An arginine closes the chain of this target, a DUF2384 domain-containing protein from Alphaproteobacteria, and offers a long, positively charged side chain to an approaching binder. The binder here is an antibody Fv. Every structure and binding effect described is computed, and none has been measured.

Target sequence: MPHDPMPEDHASLAEPALRLFFKIATLWSMTEAEQFGALGISSQTTLQHWRTGRMYGFGEDQLQRVSYVLGIYKAINTLLPDPIRADQWIRRPNSAPLFRGRSAIDLIASGSLTDLAAVRHYLDAQLER

Starting design: VH: QVQLVQSGAEVKKPGASVKVSCKASGYTFDGYAMHWVRQAPGQRPEWMGWIGDDSGLIKYSQKFQDRVNLTRDTSASTVFMELINLRFEDTAIYYCIRLGKDGPWGQGTLVTVSS VL: EIVLTQSPLSLPVTLGQPASISCRSSQDLLDSDGNNYLNWFQQRPGQSPRRLIYKASNRDSGVPDRFSGSGSGTDFTLRISRVEAEDIGVYYCMQSLEFPFTFGQGTRLEIK

Folding the sequences together gives this model.
Amino acid sequence: MPHDPMPEDHASLAEPALRLFFKIATLWSMTEAEQFGALGISSQTTLQHWRTGRMYGFGEDQLQRVSYVLGIYKAINTLLPDPIRADQWIRRPNSAPLFRGRSAIDLIASGSLTDLAAVRHYLDAQLER
Amino acid sequence: QVQLVQSGAEVKKPGASVKVSCKASGYTFDGYAMHWVRQAPGQRPEWMGWIGDDSGLIKYSQKFQDRVNLTRDTSASTVFMELINLRFEDTAIYYCIRLGKDGPWGQGTLVTVSS
Amino acid sequence: EIVLTQSPLSLPVTLGQPASISCRSSQDLLDSDGNNYLNWFQQRPGQSPRRLIYKASNRDSGVPDRFSGSGSGTDFTLRISRVEAEDIGVYYCMQSLEFPFTFGQGTRLEIK
Repeated sequence: MPHDPMPEDHASLAEPALRLFFKIATLWSMTEAEQFGALGISSQTTLQHWRTGRMYGFGEDQLQRVSYVLGIYKAINTLLPDPIRADQWIRRPNSAPLFRGRSAIDLIASGSLTDLAAVRHYLDAQLER
Repeated sequence: QVQLVQSGAEVKKPGASVKVSCKASGYTFDGYAMHWVRQAPGQRPEWMGWIGDDSGLIKYSQKFQDRVNLTRDTSASTVFMELINLRFEDTAIYYCIRLGKDGPWGQGTLVTVSS
Repeated sequence: EIVLTQSPLSLPVTLGQPASISCRSSQDLLDSDGNNYLNWFQQRPGQSPRRLIYKASNRDSGVPDRFSGSGSGTDFTLRISRVEAEDIGVYYCMQSLEFPFTFGQGTRLEIK
């Protein structure tokens, strides 16, 4: 069978979460390739369907990835309320051990859920409140 | 167990500057923010700012943004707070703090501004 | 910025009796993550402050269970179920919802 639809409780959250993802993608000026990596997909057709609310193939993995991206956005804008500084940070090369000279967007868009989670946890550690 | 050890007391004249160090032990320094707070005699504490790692994560209170500079030396597990153009009202105990789980305060550094 | 108003500002209590300290915020401290970002600190005479409570109701490690925090939104309470001599000091609430982080005026707890 093709990939099953999301369970009903996740489907009620999925479309709003994905709309927010696309808004963030615009704010961060994410390329299509970066959006593929963040969402864990490789199909332009799939991406275009999701932009129009056609959720076929959107599963638990995608919801988790979107949730991390939303959390990263919230965390960085809490830490750096100036939107210009927040956007600059996401693309700034970072020598910290997690990044090893890459930027946050490089990890966010790597295709690895582990990298997404690591960026989220890194920002939580900075946010300490 | 996390510990924050600060540099010793300072006596300064108006117009001078002070640089207070805060050395951390008992955790990975690279992944954690450090906040700075001061407490003038008989007053409530006042938040001055925080510094994350060296990735450009830094924020100052608007009151202090023109006079405070926070830096860190990751190799020494140390954060520095510099306050310039000191005034009499800057007389206070300056603390570095963590706000994570079990968040410690440093022992405090008294800075006295006196002519 | 968020203003925190504590009451009472001075609290004489008898050893072994309960004590309560109130903190009211000018803004809702509940974040979209479901947490209230209100902290309680204790400052014993001549010492640096130490945190007792974070996120309104969670005790830090090593804080005696006679201390408890409660409340949500704009109204918060620190309770001491049985006051001991070592509890003498000033108690501060602090919000960590948004920068700049701000403190209440403090409540001086004394044994009568």

Heavy-chain residues carry the prefix H:, light-chain residues L:, and target residues no prefix. Numbering runs sequentially along each chain and follows no antibody scheme. In the starting model, the light chain gathers around that terminal Arg129 and reaches Lys74 and Thr78, while the heavy chain meets Leu79, Leu80, Trp89, Tyr122, Gln126 and Glu128. Each trial alters the current lead, initially the starting design, and is judged against it.

## Trial 1: H:L57Y/L:D31T

H:Leu57, in CDR-H2, rests against Leu80, Trp89 and Gln126, and L:Asp31, in CDR-L1, forms salt bridges with Lys74 and Arg129. H:L57Y/L:D31T renders the binder far less potent at binding the target in the prediction, and the pair is dropped.

The variant cannot be placed reliably on the target. Tyrosine may crowd the leucine's niche, and threonine cannot replace a negative charge, but this trial does not separate the two effects.

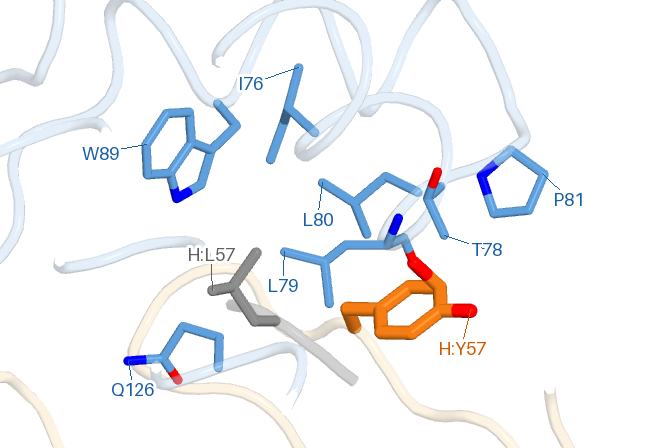
H:L57Y near Leu79, Leu80, Trp89 and Gln126, with the old side chain gray, the new one orange and target residues blue, as in all close-ups. In every panel, a dashed line is a polar contact in that particular model; the description keeps to bonds found in a majority of the models.

## Trial 2: H:D53R

H:Asp53, in CDR-H2, lies against Tyr122 and hydrogen-bonds to it, while its backbone bonds to Gln126. The H:D53R variant's predicted affinity sinks below that of the current lead, which stays in place.

No dependable pose emerges. A long cation may fit poorly where a short acid meets Tyr122, at least in this version of the loop.

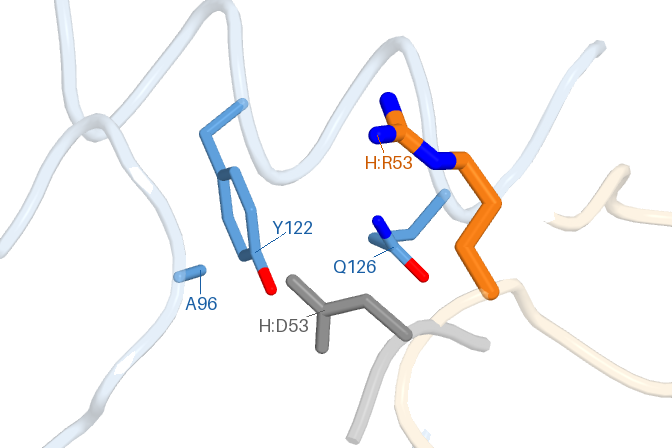
H:D53R with Ala96, Tyr122 and Gln126.

## Trial 3: H:A33P

H:Ala33, in CDR-H1, sets its methyl group against Gln126. Scoring H:A33P suggests essentially unchanged binding to the target, so alanine stays.

Proline keeps the Gln126 contact and also touches Glu128. Being compact and nonpolar, it probably does much the same job as alanine.

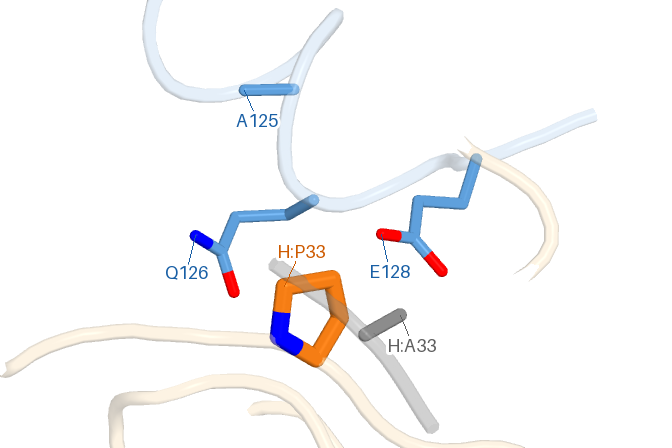
H:A33P with Ala125, Gln126 and Glu128.

## Trial 4: H:G52W

H:Gly52, in CDR-H2, only grazes Gln126. Introduce H:G52W and what you get is a decline in predicted binding, so the change is set aside.

The model finds no convincing placement for this variant. The likeliest explanation is that an indole ring needs more room than exists beside Gln126.

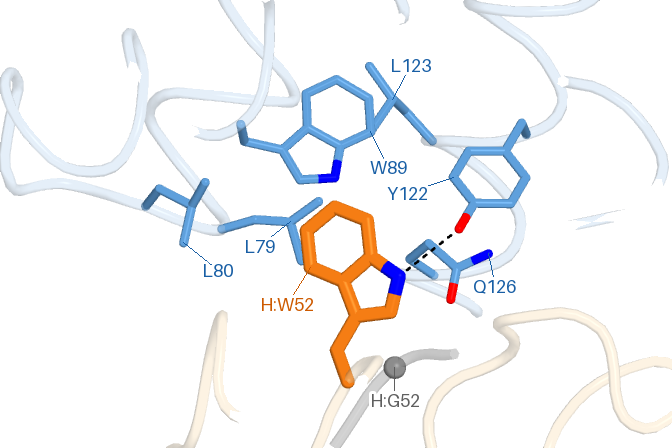
H:G52W among Leu79, Leu80, Trp89, Tyr122, Leu123 and Gln126.

## Trial 5: H:D54G

H:Asp54, in CDR-H2, makes only glancing contact with Arg92. H:D54G is predicted to render the binder far more potent at binding the target, and the variant becomes the current lead.

The glycine merely brushes Asn94, Ala96 and Tyr122, but its surroundings shift. H:Asp53 trades its side-chain contacts with Tyr122 for a backbone hydrogen bond, H:Tyr32 settles against Ala125 and Glu128, and H:Leu57 leaves Leu80. Glycine permits backbone angles that other residues resist, so it may let the loop seat more comfortably. It also spares the interface a charge that had no firm partner.

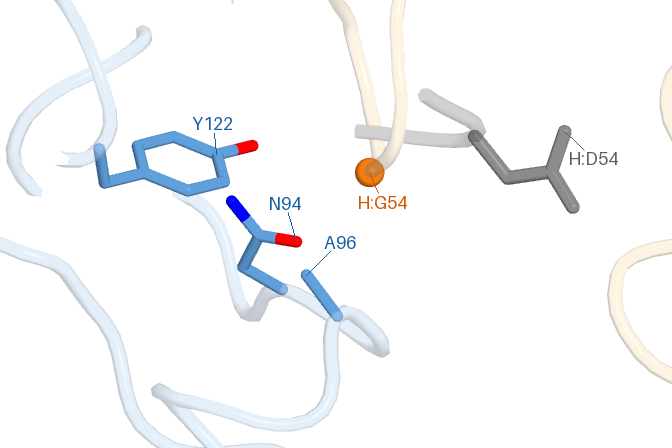
H:D54G with Asn94, Ala96 and Tyr122.

## Trial 6: H:A33S

H:Ala33 still leans on Gln126, and serine adds just a hydroxyl to it. The H:A33S variant's computed affinity falls far below the current lead's, and alanine is kept.

Serine hydrogen-bonds to the Gln126 backbone, H:His35 bonds to the Glu128 backbone, and H:Trp50 meets Gln126 and Leu127. However, H:Tyr32 loses Ala125 and Glu128, and H:Asp53 loses its backbone bond to Tyr122. Since proline was tolerated, polarity seems a likelier problem than size: a hydroxyl must shed water to enter an interface, and a new bond need not repay that cost.

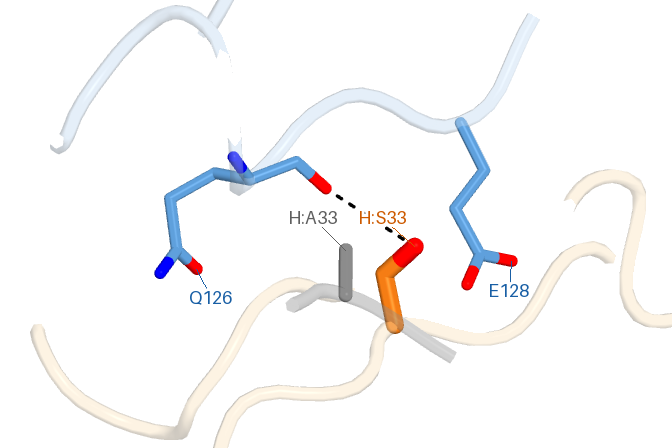
H:A33S with Gln126 and Glu128.

## Trial 7: L:D31F

L:Asp31 pairs with both Lys74 and Arg129. Scoring L:D31F suggests much poorer binding to the target, and the current lead stands.

The pose becomes uncertain. Phenylalanine offers a bulky, neutral ring to two cations, so the lost salt bridges are a plausible cause. Removing this charge may also have contributed in trial 1.

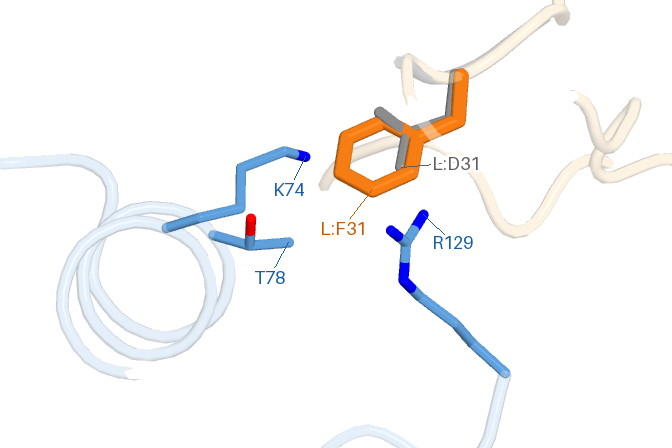
L:D31F, laid onto the earlier design's pose, with Lys74, Thr78 and Arg129.

## Trial 8: H:K59S

H:Lys59, in CDR-H2, has no lasting contact with the target. Introduce H:K59S and the model shows an improvement in binding, which makes this variant the current lead.

Serine hydrogen-bonds to the Leu79 backbone, and L:Phe99 gains contact with Pro81. Hydrogen bonds from H:Ser55 to Ser95, from L:Ser32 to Lys74 and from the L:Ser96 backbone to Arg129 disappear. A short donor apparently suits this spot better than a long, flexible cation with nothing to hold.

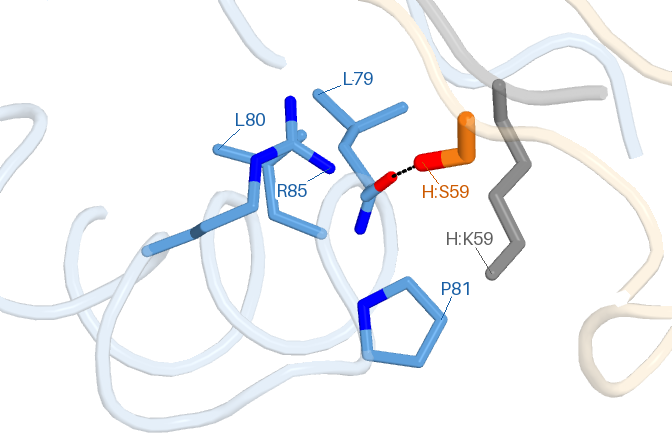
H:K59S with Leu79, Leu80, Pro81 and Arg85.

## Trial 9: H:Y32H/L:S96R

In the current lead's model, H:Tyr32 of CDR-H1 only skims Gln126, while L:Ser96 of CDR-L3 lies against Arg129 and bonds to its backbone. H:Y32H/L:S96R renders the binder more potent by prediction, and both changes are carried forward.

The histidine nestles against Ala125 and Glu128. The arginine lies along Arg129 and hydrogen-bonds to the backbones of Leu127 and Glu128, and the bonds from H:Ser55 to Ser95 and L:Ser32 to Lys74 return. Arginine's reach and multiple donors may offset the like charge nearby, though neither change can be credited alone.

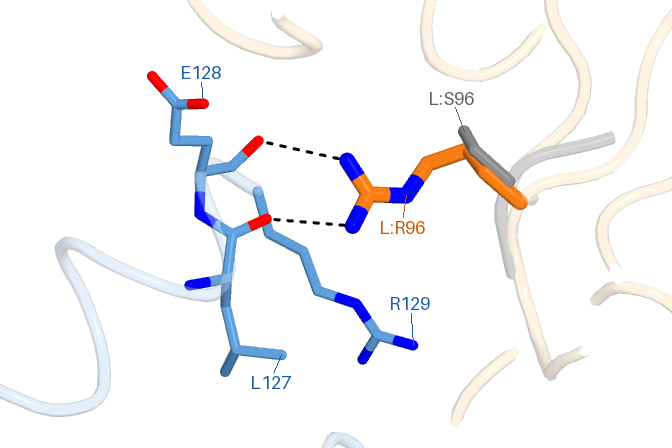
L:S96R with Leu127, Glu128 and Arg129.

## Trial 10: H:S55T/L:Y37H

H:Ser55, in CDR-H2, hydrogen-bonds to Ser95 and, through its backbone, to Trp89 and Asn94. L:Tyr37, in CDR-L1, presses against Arg129. The H:S55T/L:Y37H variant's expected affinity drops far below the current lead's, and neither change is kept.

Threonine preserves the serine's bonds and adds contact with Arg92, but the histidine has no stable hold on the target. H:Leu99 gains Leu127, while L:Asp31 loses Lys74 and H:His32 loses Ala125 and Glu128. Suspicion falls on removing the tyrosine ring from Arg129, although the pairing leaves that unproven.

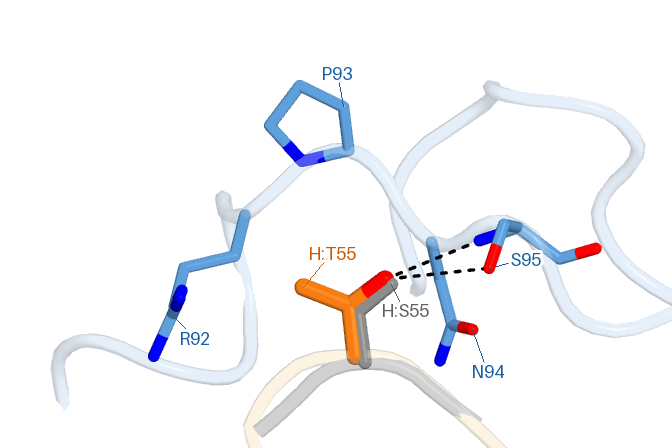
H:S55T with Arg92, Pro93, Asn94 and Ser95.

## Trial 11: H:G100A

H:Gly100, in CDR-H3, lightly touches Glu128. Scoring H:G100A points to much poorer binding, so glycine remains.

Alanine makes only faint contacts from Ala125 to Glu128. The salt bridge to Glu128 passes from H:Arg98 to H:Lys101, which also gains a backbone bond there, and H:His32 loses Ala125 and Glu128. Even one methyl group seems enough to force a less favorable arrangement around the target's tail.

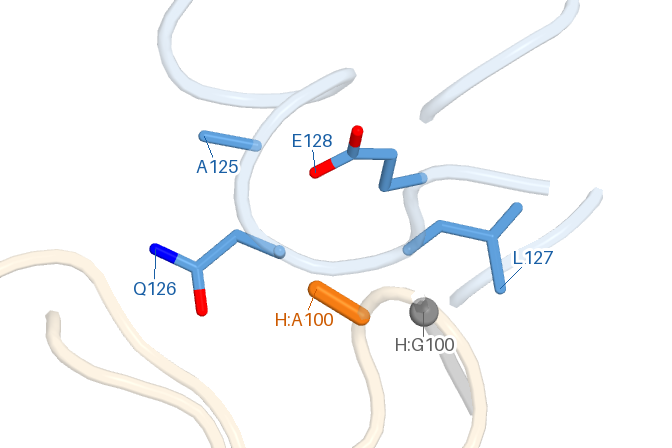
H:G100A with Ala125, Gln126, Leu127 and Glu128.

## Trial 12: H:G52A/L:R96K

H:Gly52 sits at the edge of Gln126, and L:Arg96 lies along Arg129 while bonding to the Leu127 and Glu128 backbones. Introduce H:G52A/L:R96K and the prediction is a steep decline in binding, leaving the current lead as it is.

Alanine now rests on Gln126, and lysine retains only the bond to Glu128. H:Leu57 regains Leu80, but H:His32 loses its packing and H:Asp53 its bond to Tyr122. Lysine may be unable to span what arginine does, or alanine may wedge CDR-H2 out of place. Either could be responsible.

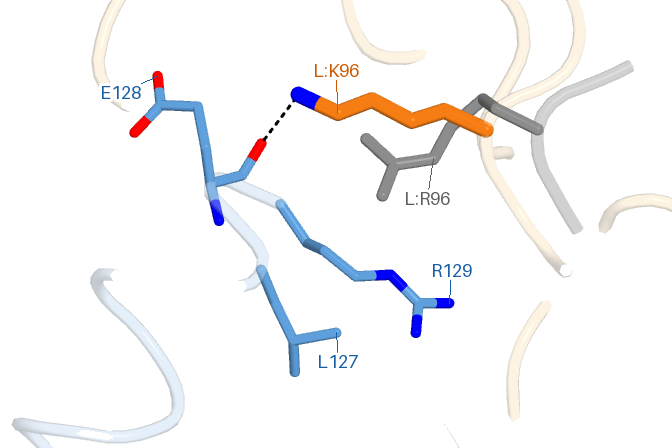
L:R96K with Leu127, Glu128 and Arg129.

## Trial 13: H:D53R/L:F99R

H:Asp53 now binds Tyr122 and Gln126 through its backbone alone, and L:Phe99, in CDR-L3, covers Leu79 and Pro81. H:D53R/L:F99R leaves the binder neither more nor less potent in the model, and the pair is not adopted.

H:Arg53 keeps both backbone bonds and reaches Pro97. L:Arg99 keeps the phenylalanine's contacts and bonds to the Thr78 backbone. H:His35 and H:Trp50 gain contacts, while H:His32 loses its packing and H:Ser59 its bond. H:D53R alone hurt in trial 2, so either the altered loop now depends less on that side chain or L:F99R compensates.

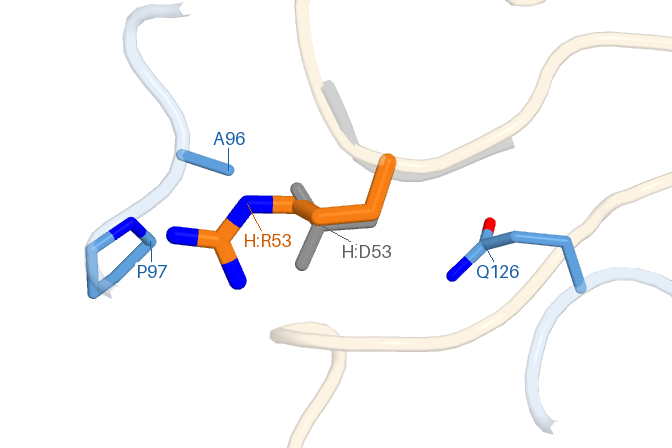
H:D53R with Ala96, Pro97 and Gln126.

## Trial 14: H:A33H

H:Ala33 sits against Gln126, where histidine brings a polar ring. The H:A33H variant's affinity is predicted to sink far below the current lead's, and the change is discarded.

Histidine contacts and hydrogen-bonds to Glu128 instead, and the H:Gly100 backbone bonds there too. Meanwhile H:Gly31 loses its backbone bond to Gln126, and H:His32 loses Ala125 and Glu128. Taken with serine and proline, this suggests that the position prefers a compact, nonpolar residue.

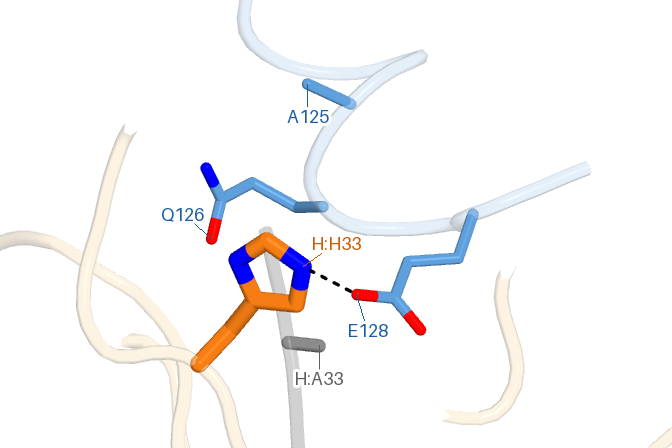
H:A33H with Ala125, Gln126 and Glu128.

## Trial 15: L:D33W

L:Asp33, in CDR-L1, has only marginal contact with Lys74. Scoring L:D33W suggests poorer binding to the target, so aspartate is retained.

Tryptophan just brushes Arg120, and nearby L:Asp31 loses both salt bridges. The large ring may disturb the loop, and removing an acid may weaken its attraction to this basic patch.

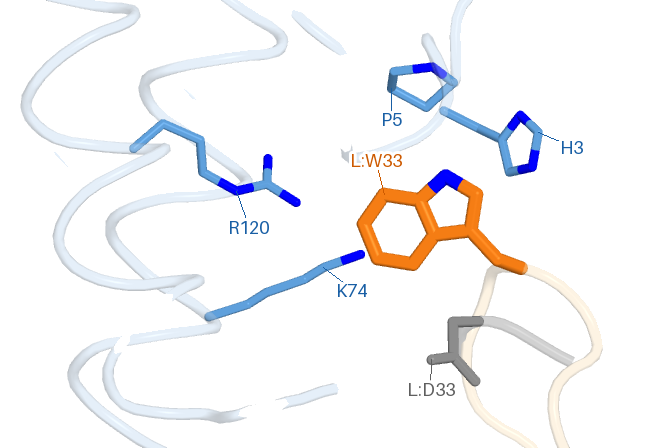
L:D33W with His3, Pro5, Lys74 and Arg120.

## Trial 16: H:G56F

H:Gly56, in CDR-H2, hydrogen-bonds to Arg85 through its backbone. Introduce H:G56F and what you get is no real shift in predicted binding, so the current lead holds.

Phenylalanine keeps that bond and spreads over Arg85, Gln88, Trp89 and Arg92. Next door, H:Ser55 loses its bond to Trp89 and its packing against Asn94. The gains and losses appear to cancel.

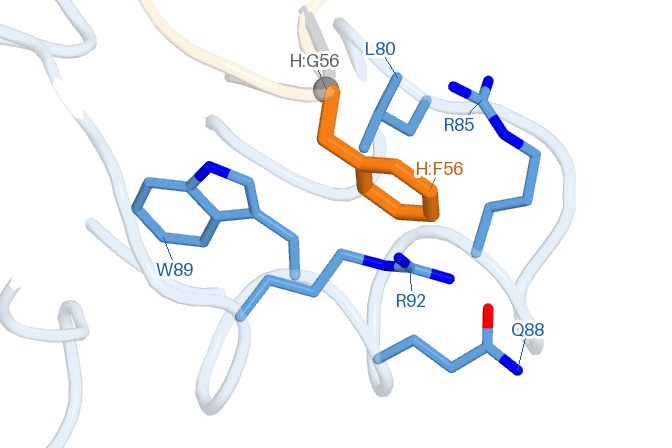
H:G56F with Leu80, Arg85, Gln88, Trp89 and Arg92.

## What the target wants

The best design overall is the lead from trial 9, carrying H:Y32H/H:D54G/H:K59S/L:S96R. Its modelled interface is confident, and it is predicted to bind far better than the starting design.

Final design: VH: QVQLVQSGAEVKKPGASVKVSCKASGYTFDGHAMHWVRQAPGQRPEWMGWIGDGSGLISYSQKFQDRVNLTRDTSASTVFMELINLRFEDTAIYYCIRLGKDGPWGQGTLVTVSS VL: EIVLTQSPLSLPVTLGQPASISCRSSQDLLDSDGNNYLNWFQQRPGQSPRRLIYKASNRDSGVPDRFSGSGSGTDFTLRISRVEAEDIGVYYCMQRLEFPFTFGQGTRLEIK

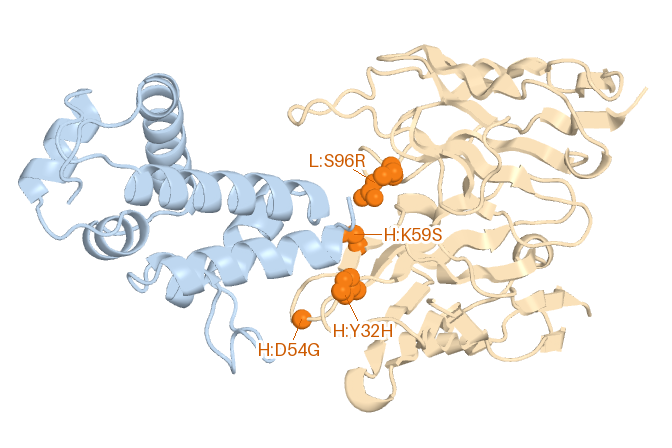
The whole final complex, with the target pale blue, the binder pale orange and side chains that differ from the start as orange spheres.

Around Lys74 and Arg129, the predictions favor an acidic CDR-L1, with L:Asp31 bridging both cations and L:Asp33 beside it. L:Tyr37 and L:Arg96 flank Arg129, and the arginine also binds the backbone of the target's tail. Both are worth keeping, though each was varied only in a pair.

From Ala125 to Glu128, the models favor a close fit: a compact, nonpolar residue at H:33, glycine at H:100 and probably glycine at H:52. H:Arg98 supplies the salt bridge to Glu128, and H:His32 lies against that residue and Ala125.

CDR-H2 holds Arg85, Trp89, Asn94, Ser95 and Tyr122 largely through hydrogen bonds, many from its backbone. Here the predictions favor glycine at H:54 and a short donor at H:59, with H:Leu57 against Trp89 and Tyr122. H:Trp50 and L:Phe99 cover Leu79.

The changes to avoid are bulky aromatics in place of the CDR-L1 acids, polar residues at H:33 and added bulk at H:52 or H:100. Extra contacts alone are a poor guide, since several variants gain them, disturb their neighbors and are predicted to bind no better or far worse.